The target was fibrinogen-like protein 1.

Target sequence: FVRADCSEVFADDNVASGLYVIRPDGSHTALTVYCDMNNGGGWTVFQRRKDGKESFDRAWLEYKHGFGDLYSPNGEFWLGNKPLHDLTSQGNHDLRIEMEDFEGNQRYAEYKNFKLDDEKDQYQLHVGEYTGNAGDALADMNGGDVENDGRCIRHSKSGWWFSRCDSGNLNGHYYKGPYQAMADDGVVWYTWHGWWYSIKSVVMMVRAADRDHPPPANAA

Starting minibinder: PSVDELAPYLSPEQVEEIERILREIVEIDDLQEWKRRVDEANEKLPLRLRRRFLQIVRRYKEER

The predicted pose of the binder on its target:
Amino acid sequence: FVRADCSEVFADDNVASGLYVIRPDGSHTALTVYCDMNNGGGWTVFQRRKDGKESFDRAWLEYKHGFGDLYSPNGEFWLGNKPLHDLTSQGNHDLRIEMEDFEGNQRYAEYKNFKLDDEKDQYQLHVGEYTGNAGDALADMNGGDVENDGRCIRHSKSGWWFSRCDSGNLNGHYYKGPYQAMADDGVVWYTWHGWWYSIKSVVMMVRAADRDHPPPANAA
Amino acid sequence: PSVDELAPYLSPEQVEEIERILREIVEIDDLQEWKRRVDEANEKLPLRLRRRFLQIVRRYKEER
Repeated sequence: FVRADCSEVFADDNVASGLYVIRPDGSHTALTVYCDMNNGGGWTVFQRRKDGKESFDRAWLEYKHGFGDLYSPNGEFWLGNKPLHDLTSQGNHDLRIEMEDFEGNQRYAEYKNFKLDDEKDQYQLHVGEYTGNAGDALADMNGGDVENDGRCIRHSKSGWWFSRCDSGNLNGHYYKGPYQAMADDGVVWYTWHGWWYSIKSVVMMVRAADRDHPPPANAA
Repeated sequence: PSVDELAPYLSPEQVEEIERILREIVEIDDLQEWKRRVDEANEKLPLRLRRRFLQIVRRYKEER
């Protein structure tokens, strides 16, 4: 018995956040992921930023397969565009982004209908309806004739899938708050801190949107 | 200086205006004034073009 994502892990009464082994439907290999069991549980974490120890200036193949330190409690990592595509192809998924600035303020953004296309379509990002308090830095992706076209897949230093998310760059260069570099963006969520402030902590995660879950074990 | 990357999304009149603004911004030496003028210009653009405009401004500033 192999669970397909952290939502199934949570449904099996695994209520502690931590590392679990999953195998997404259609994948030939299992992978270790971090499951966040807060906020209703079942979140599969695919990106973490915390302290800038991990370079996010990576090549296509590294973004495809993943990089960084998944195993350390505060390690920075990218799960991989391929695993993320496998996860979000299993059905409808929500995206949740949790952010903290250097003053201790916390904000979040959630999106319905999050999906990443396969490599043939260059792992293009799809997002639907926004909720949250960080502002919708991905707003232009939900509308119009430019959403999901090839013009947003140009390569960037922070990973090409964010080229469609021009008002946010959570794979940016790690600076500590306000920054002066003119050539690079920091870790940016435009609608919260504008272009010139790099966010301290980021966690990006996905969860199956419409799966039935048993009540928590102690409720039964 | 050119905003060819933005042209598919703008009218010819908007392209001329944005290129004029770009020429003004790349001549600014004071970093805080430069940032202020970039932010000011960005707010006139649709959200999807704001980062692209910023990257264009940075590129021409480096070439100056």

All structures and binding effects described here were computed; none were measured.

## Mutant 1: P46Y

P46Y, in a binder loop, was predicted to be severely damaging compared with the starting design. P46 had no stable target contact, and the mutant could not be placed reliably. Lost contacts do not explain this; the rigid proline may have helped position the following helix.

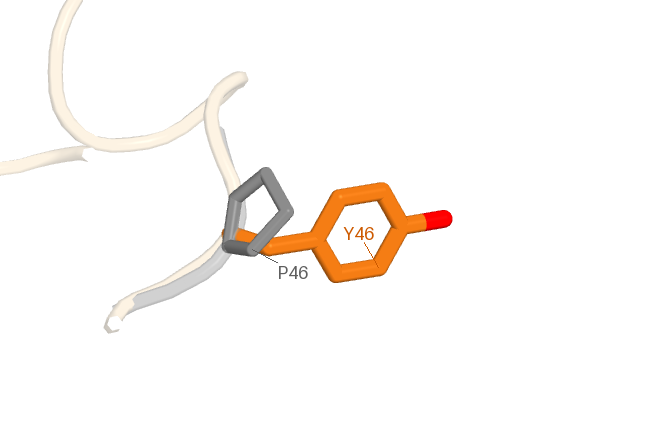
P46Y laid onto the earlier pose, old side chain gray and new orange, with no target residue (blue in other close-ups) near enough to draw. These views use one predicted model apiece and draw its polar contacts as dashes; the description keeps to bonds found in a majority of the models.

## Mutant 2: I18F, D39Q, R58I

Together, I18F, D39Q and R58I, in helices 2, 3 and 4, were predicted to be tolerated, and were not kept. Position 18 stayed off the interface, while Q39 hydrogen-bonded to target Y190 instead of W196. I58 still touched target M182 but lost arginine's backbone hydrogen bonds and salt bridge to target D185. The pose shifted, and new bonds from binder R51 and Q55 to target D184 may have compensated.

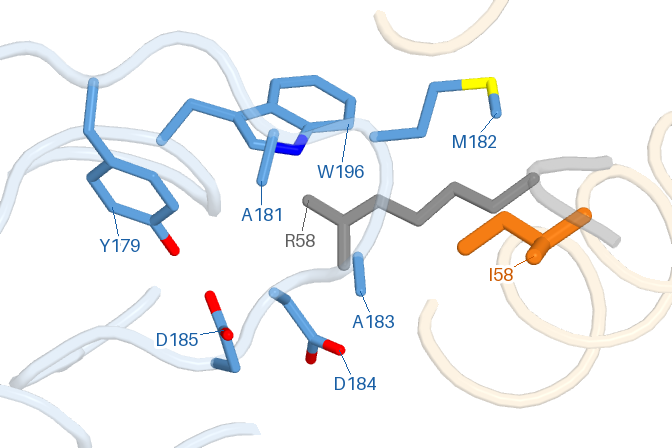
R58I beside target M182, A183, D184 and D185.

## Mutant 3: Y9W

Y9W, in helix 1, made the design far less likely to bind, by the model. Y9 had rested against target R151 and hydrogen-bonded to it. The mutant had no dependable pose, perhaps because the larger indole ring did not fit.

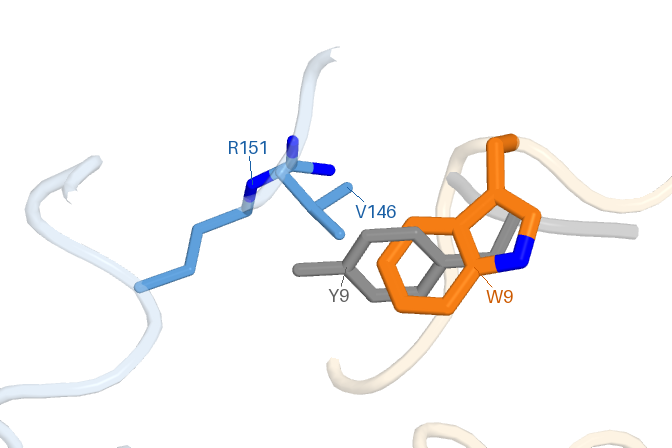
Y9W laid onto the earlier pose, near target V146 and R151.

## Mutant 4: K61F

With K61F in helix 4, the modelled interaction got much weaker. K61 had lain against target M182, and no convincing complex emerged without it. Phenylalanine often suits methionine, but this spot may have needed a flexible chain with a water-friendly tip.

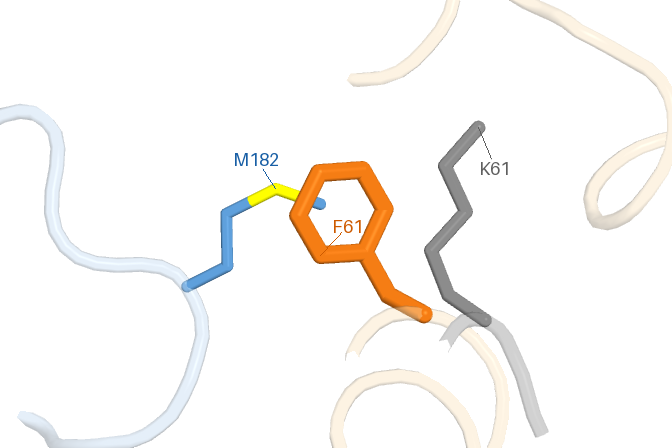
K61F overlaid on the earlier pose, beside target M182.

## Mutant 5: L31S

L31S, in helix 3, was predicted to be highly damaging. Leucine had nestled against target Q180 and M182, and the mutant's placement was uncertain. Small, polar serine probably offered too little nonpolar surface to cover this target loop.

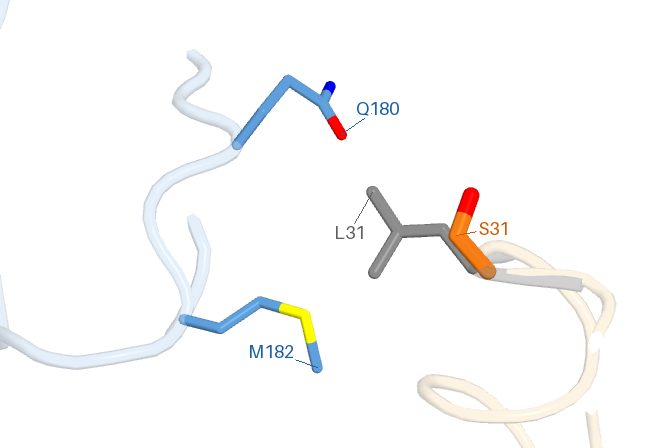
L31S on the earlier pose, with target Q180 and M182.

## Mutant 6: K35H

K35H, in helix 3, was predicted to be advantageous and became the running best. Both side chains touched target W196, but histidine added contact with target Q180 and moved a backbone hydrogen bond from target Y179 to A181. Its compact ring may have fitted this loop more closely. Binder R51 also gained a salt bridge to target D184.

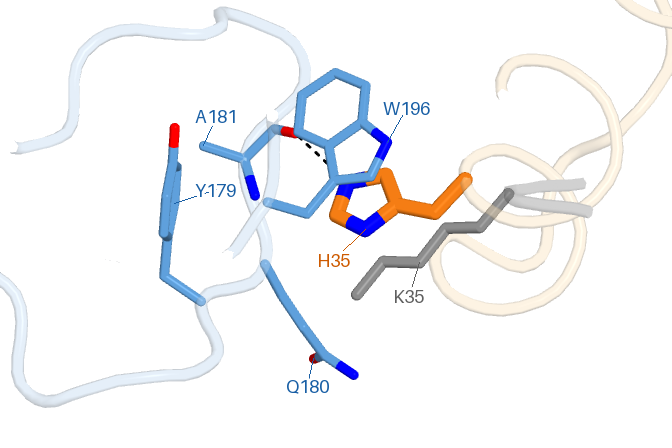
K35H among target Y179, Q180, A181 and W196.

## Mutant 7: Y9N, L47I, R52W

Y9N in helix 1, with L47I and R52W in helix 4, left the modelled interaction about unchanged, so the running best stood. N9 lost the hydrogen bond that tyrosine now made to target E147, and I47 kept target Y190 but lost T191. W52 leaned on target R164 and removed a positive charge near target R151, possibly offsetting those losses.

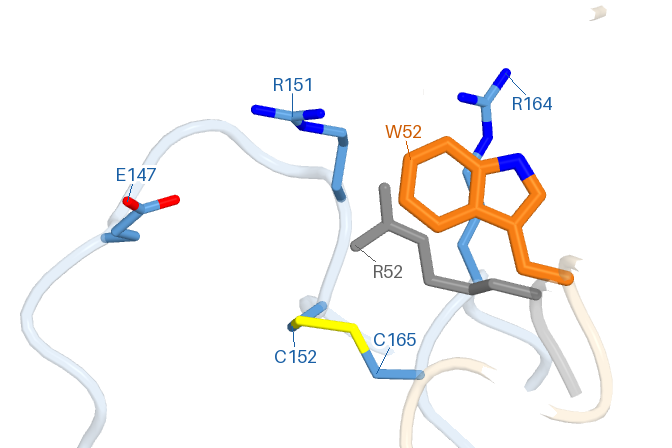
R52W near target E147, R151 and R164.

## Mutant 8: L31D, N42D, R50A

Combining L31D and N42D in helix 3 with R50A in helix 4 made binding far less likely, by the model. L31 had touched target Q180 and A181, while N42 and R50 had hydrogen-bonded to target W195 and Y190, respectively. No reliable pose remained. The cause was not isolated, although replacing leucine with a polar residue echoed L31S.

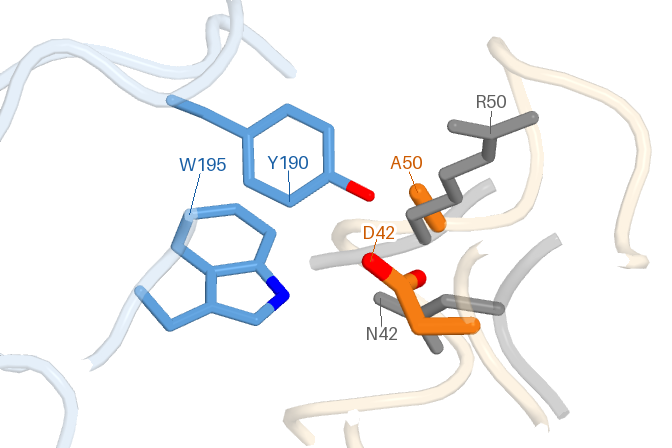
N42D and R50A on the earlier pose, beside target Y190 and W195.

## Mutant 9: Y9W

Y9W, now on the K35H background, was again predicted to be severely damaging. Tyrosine had hydrogen-bonded to target E147, and the mutant could not be positioned with confidence. Because asparagine had been tolerated in mutant 7, tryptophan's bulk seemed a likelier cause than the missing bond.

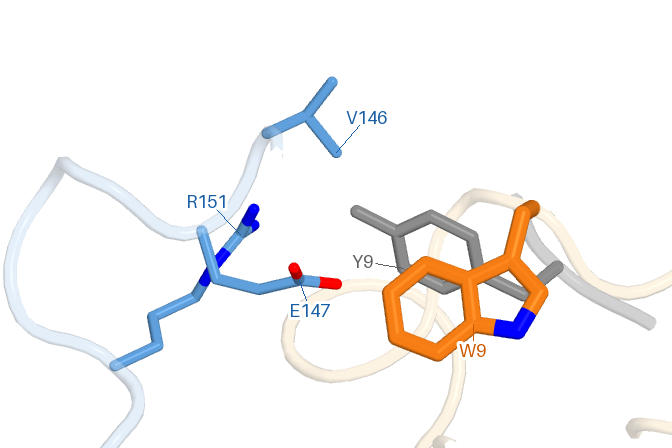
Y9W overlaid on the earlier pose, near target V146, E147 and R151.

## Mutant 10: R51G, R52Y, R58Q

R51G, R52Y and R58Q, all in helix 4, greatly weakened the modelled interaction. R51 had formed salt bridges with target D166 and D184, R52 had touched target R151, and R58 had met target M182 and A183. The mutant lacked a trustworthy pose. Glycine removed the charge facing those aspartates and may have loosened the helix, though its share was not isolated.

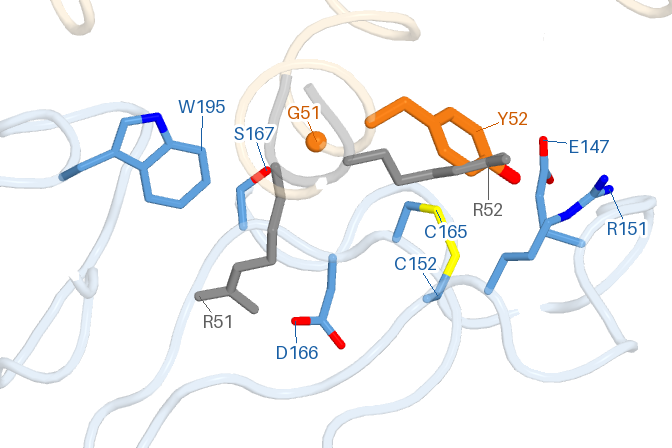
R51G and R52Y on the earlier pose, near target R151, D166 and W195.

## Mutant 11: I18F, Q55N, R58M

With I18F in helix 2 and Q55N and R58M in helix 4, the modelled interaction got much stronger, and all three were carried forward. Q55 had lacked a lasting contact, whereas the shorter N55 met target R164 and hydrogen-bonded to its backbone. M58 kept contact with target A183, a plausible partner for an uncharged, flexible chain. F18 made no persistent target contact. No mutation could be credited alone.

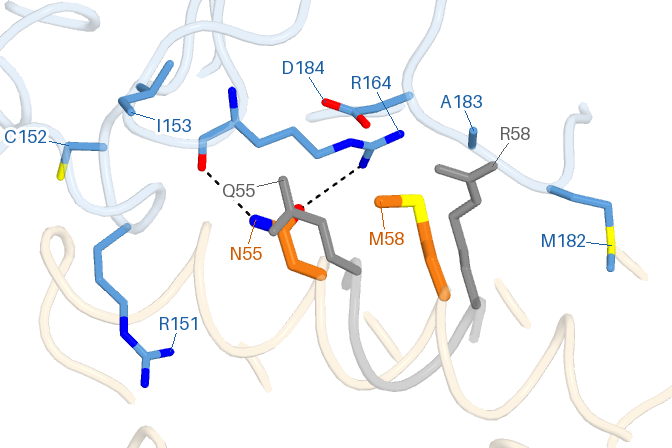
R58M and Q55N with target R164, M182, A183 and D184.

## Mutant 12: Q32E, H35K, M58I

Q32E and H35K in helix 3, plus M58I in helix 4, were predicted to be strongly damaging. E32 gained a hydrogen bond to target Q180, but K35 gave up histidine's contacts with target Q180 and A181, and I58 moved from target A183 to M182. Binder D39 also lost its bond to target W196. Undoing the helpful K35H probably contributed.

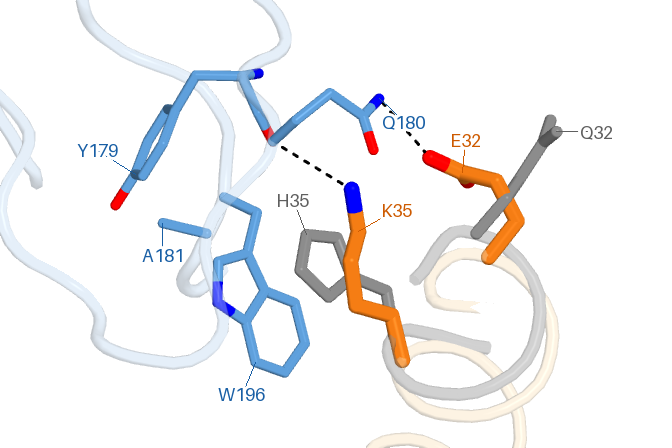
H35K and Q32E near target Y179, Q180, A181 and W196.

## Mutant 13: Q32Y, R48H, R51Q

The mutant carrying Q32Y in helix 3 and R48H and R51Q in helix 4 was far less likely to bind, by the model. It could not be placed reliably. Q32 and R48 had only grazed the target, whereas R51 had engaged target R164, D166, D184 and W195, making its replacement the leading suspect.

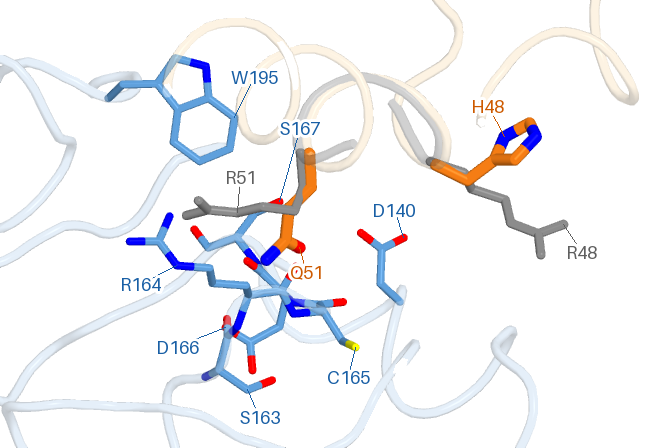
R51Q and R48H on the earlier pose, near target D140, R164, D166 and W195.

## Mutant 14: N42D

N42D alone, in helix 3, strengthened the modelled interaction and joined the running best. Asparagine had by now only brushed target Y190 and W195; aspartate hydrogen-bonded to both. Its carboxylate was probably a better acceptor for their hydroxyl and indole NH groups. This suggested that mutant 8 had suffered from its other mutations, although the background differed.

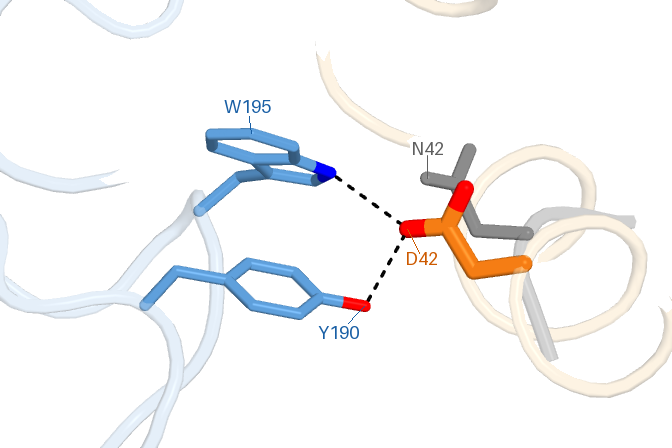
N42D beside target Y190 and W195.

## Mutant 15: L31H, V38M, D42E

In helix 3, L31H, V38M and D42E together were predicted to be very damaging. L31 had covered target Q180 through M182, V38 had skimmed target W195, and D42 had bonded to target Y190 and W195. With no credible pose, either polarity at 31 or extra length at 38 and 42 could have been responsible.

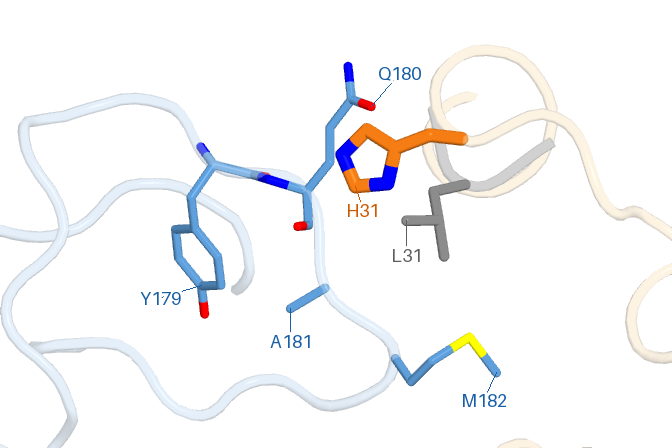
L31H on the earlier pose, beside target Y179 through M182.

## Mutant 16: E5P, H35R, N55Q

Binding became much less likely, by the model, with E5P, H35R and N55Q in helices 1, 3 and 4. P5 lost a salt bridge to target R151 and may have disturbed its helix. R35 hydrogen-bonded to the target backbone but no longer lay against target Q180 and A181, while binder L31 lost target A181 and M182. Position 55 made only glancing contact before and after. Poorer coverage of the target loop may have mattered.

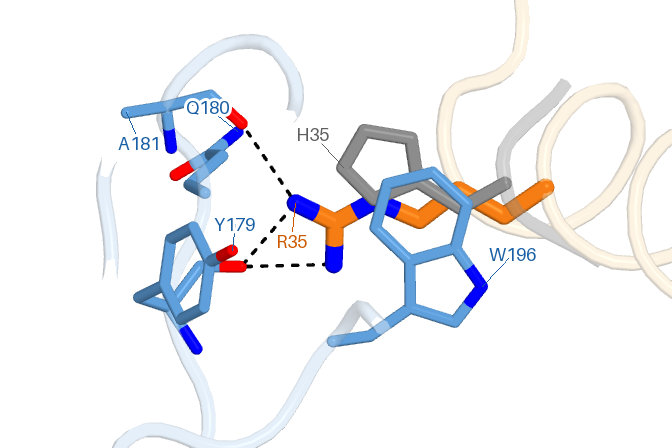
H35R among target Y179, Q180, A181 and W196.

## Mutant 17: R50W

R50W, in helix 4, made the modelled interaction far weaker. Arginine had lain against target Y190 and hydrogen-bonded to it, whereas tryptophan only grazed target Y190 and W195. Binder L54 also lost contact with target W196. The rigid ring apparently could not replace arginine's reach and polar tip.

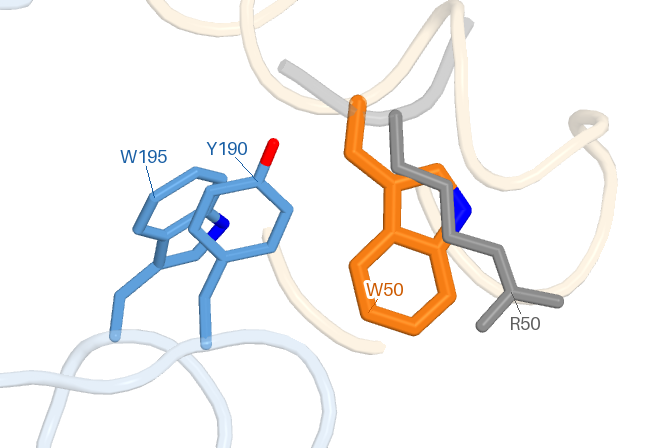
R50W beside target Y190 and W195.

## What the predictions favored

Mutant 14 was the overall best, carrying I18F, K35H, N42D, Q55N and R58M. Its interface was confidently modelled, and it was predicted to be far more likely to bind than the start.

Final sequence: PSVDELAPYLSPEQVEEFERILREIVEIDDLQEWHRRVDEADEKLPLRLRRRFLNIVMRYKEER

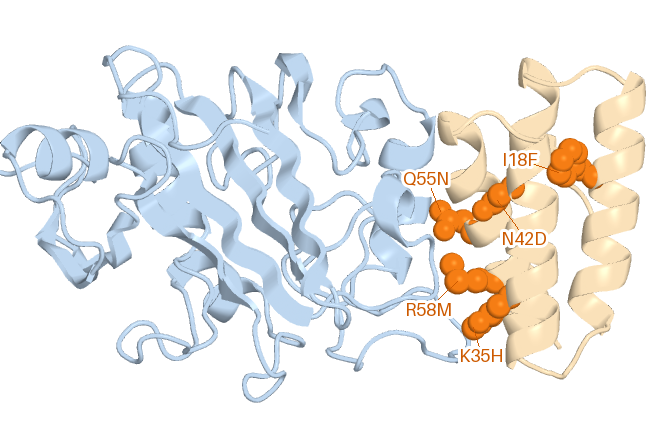
The final complex, target pale blue and binder pale orange, with mutated side chains as orange spheres.

The predictions favored binder helices 3 and 4 covering the target's Q180–D184 loop and its aromatic Y190, W195 and W196. Single mutations supported nonpolar leucine at binder position 31, compact histidine at 35, a short charged acceptor at 42, arginine at 50 and flexible lysine at 61. Combined mutations pointed less firmly to arginine at 51, facing the target's aspartates, and to asparagine at 55 with methionine at 58. Binder W34 and L54 supplied nonpolar contact with target W196 but were never varied.

The predictions argued against small polar residues at binder position 31, tryptophan at 9 or 50, phenylalanine at 61, and exchanging the loop proline at 46 for tyrosine. Overall, they favored close-fitting side chains with well-placed hydrogen bonds over added aromatic bulk.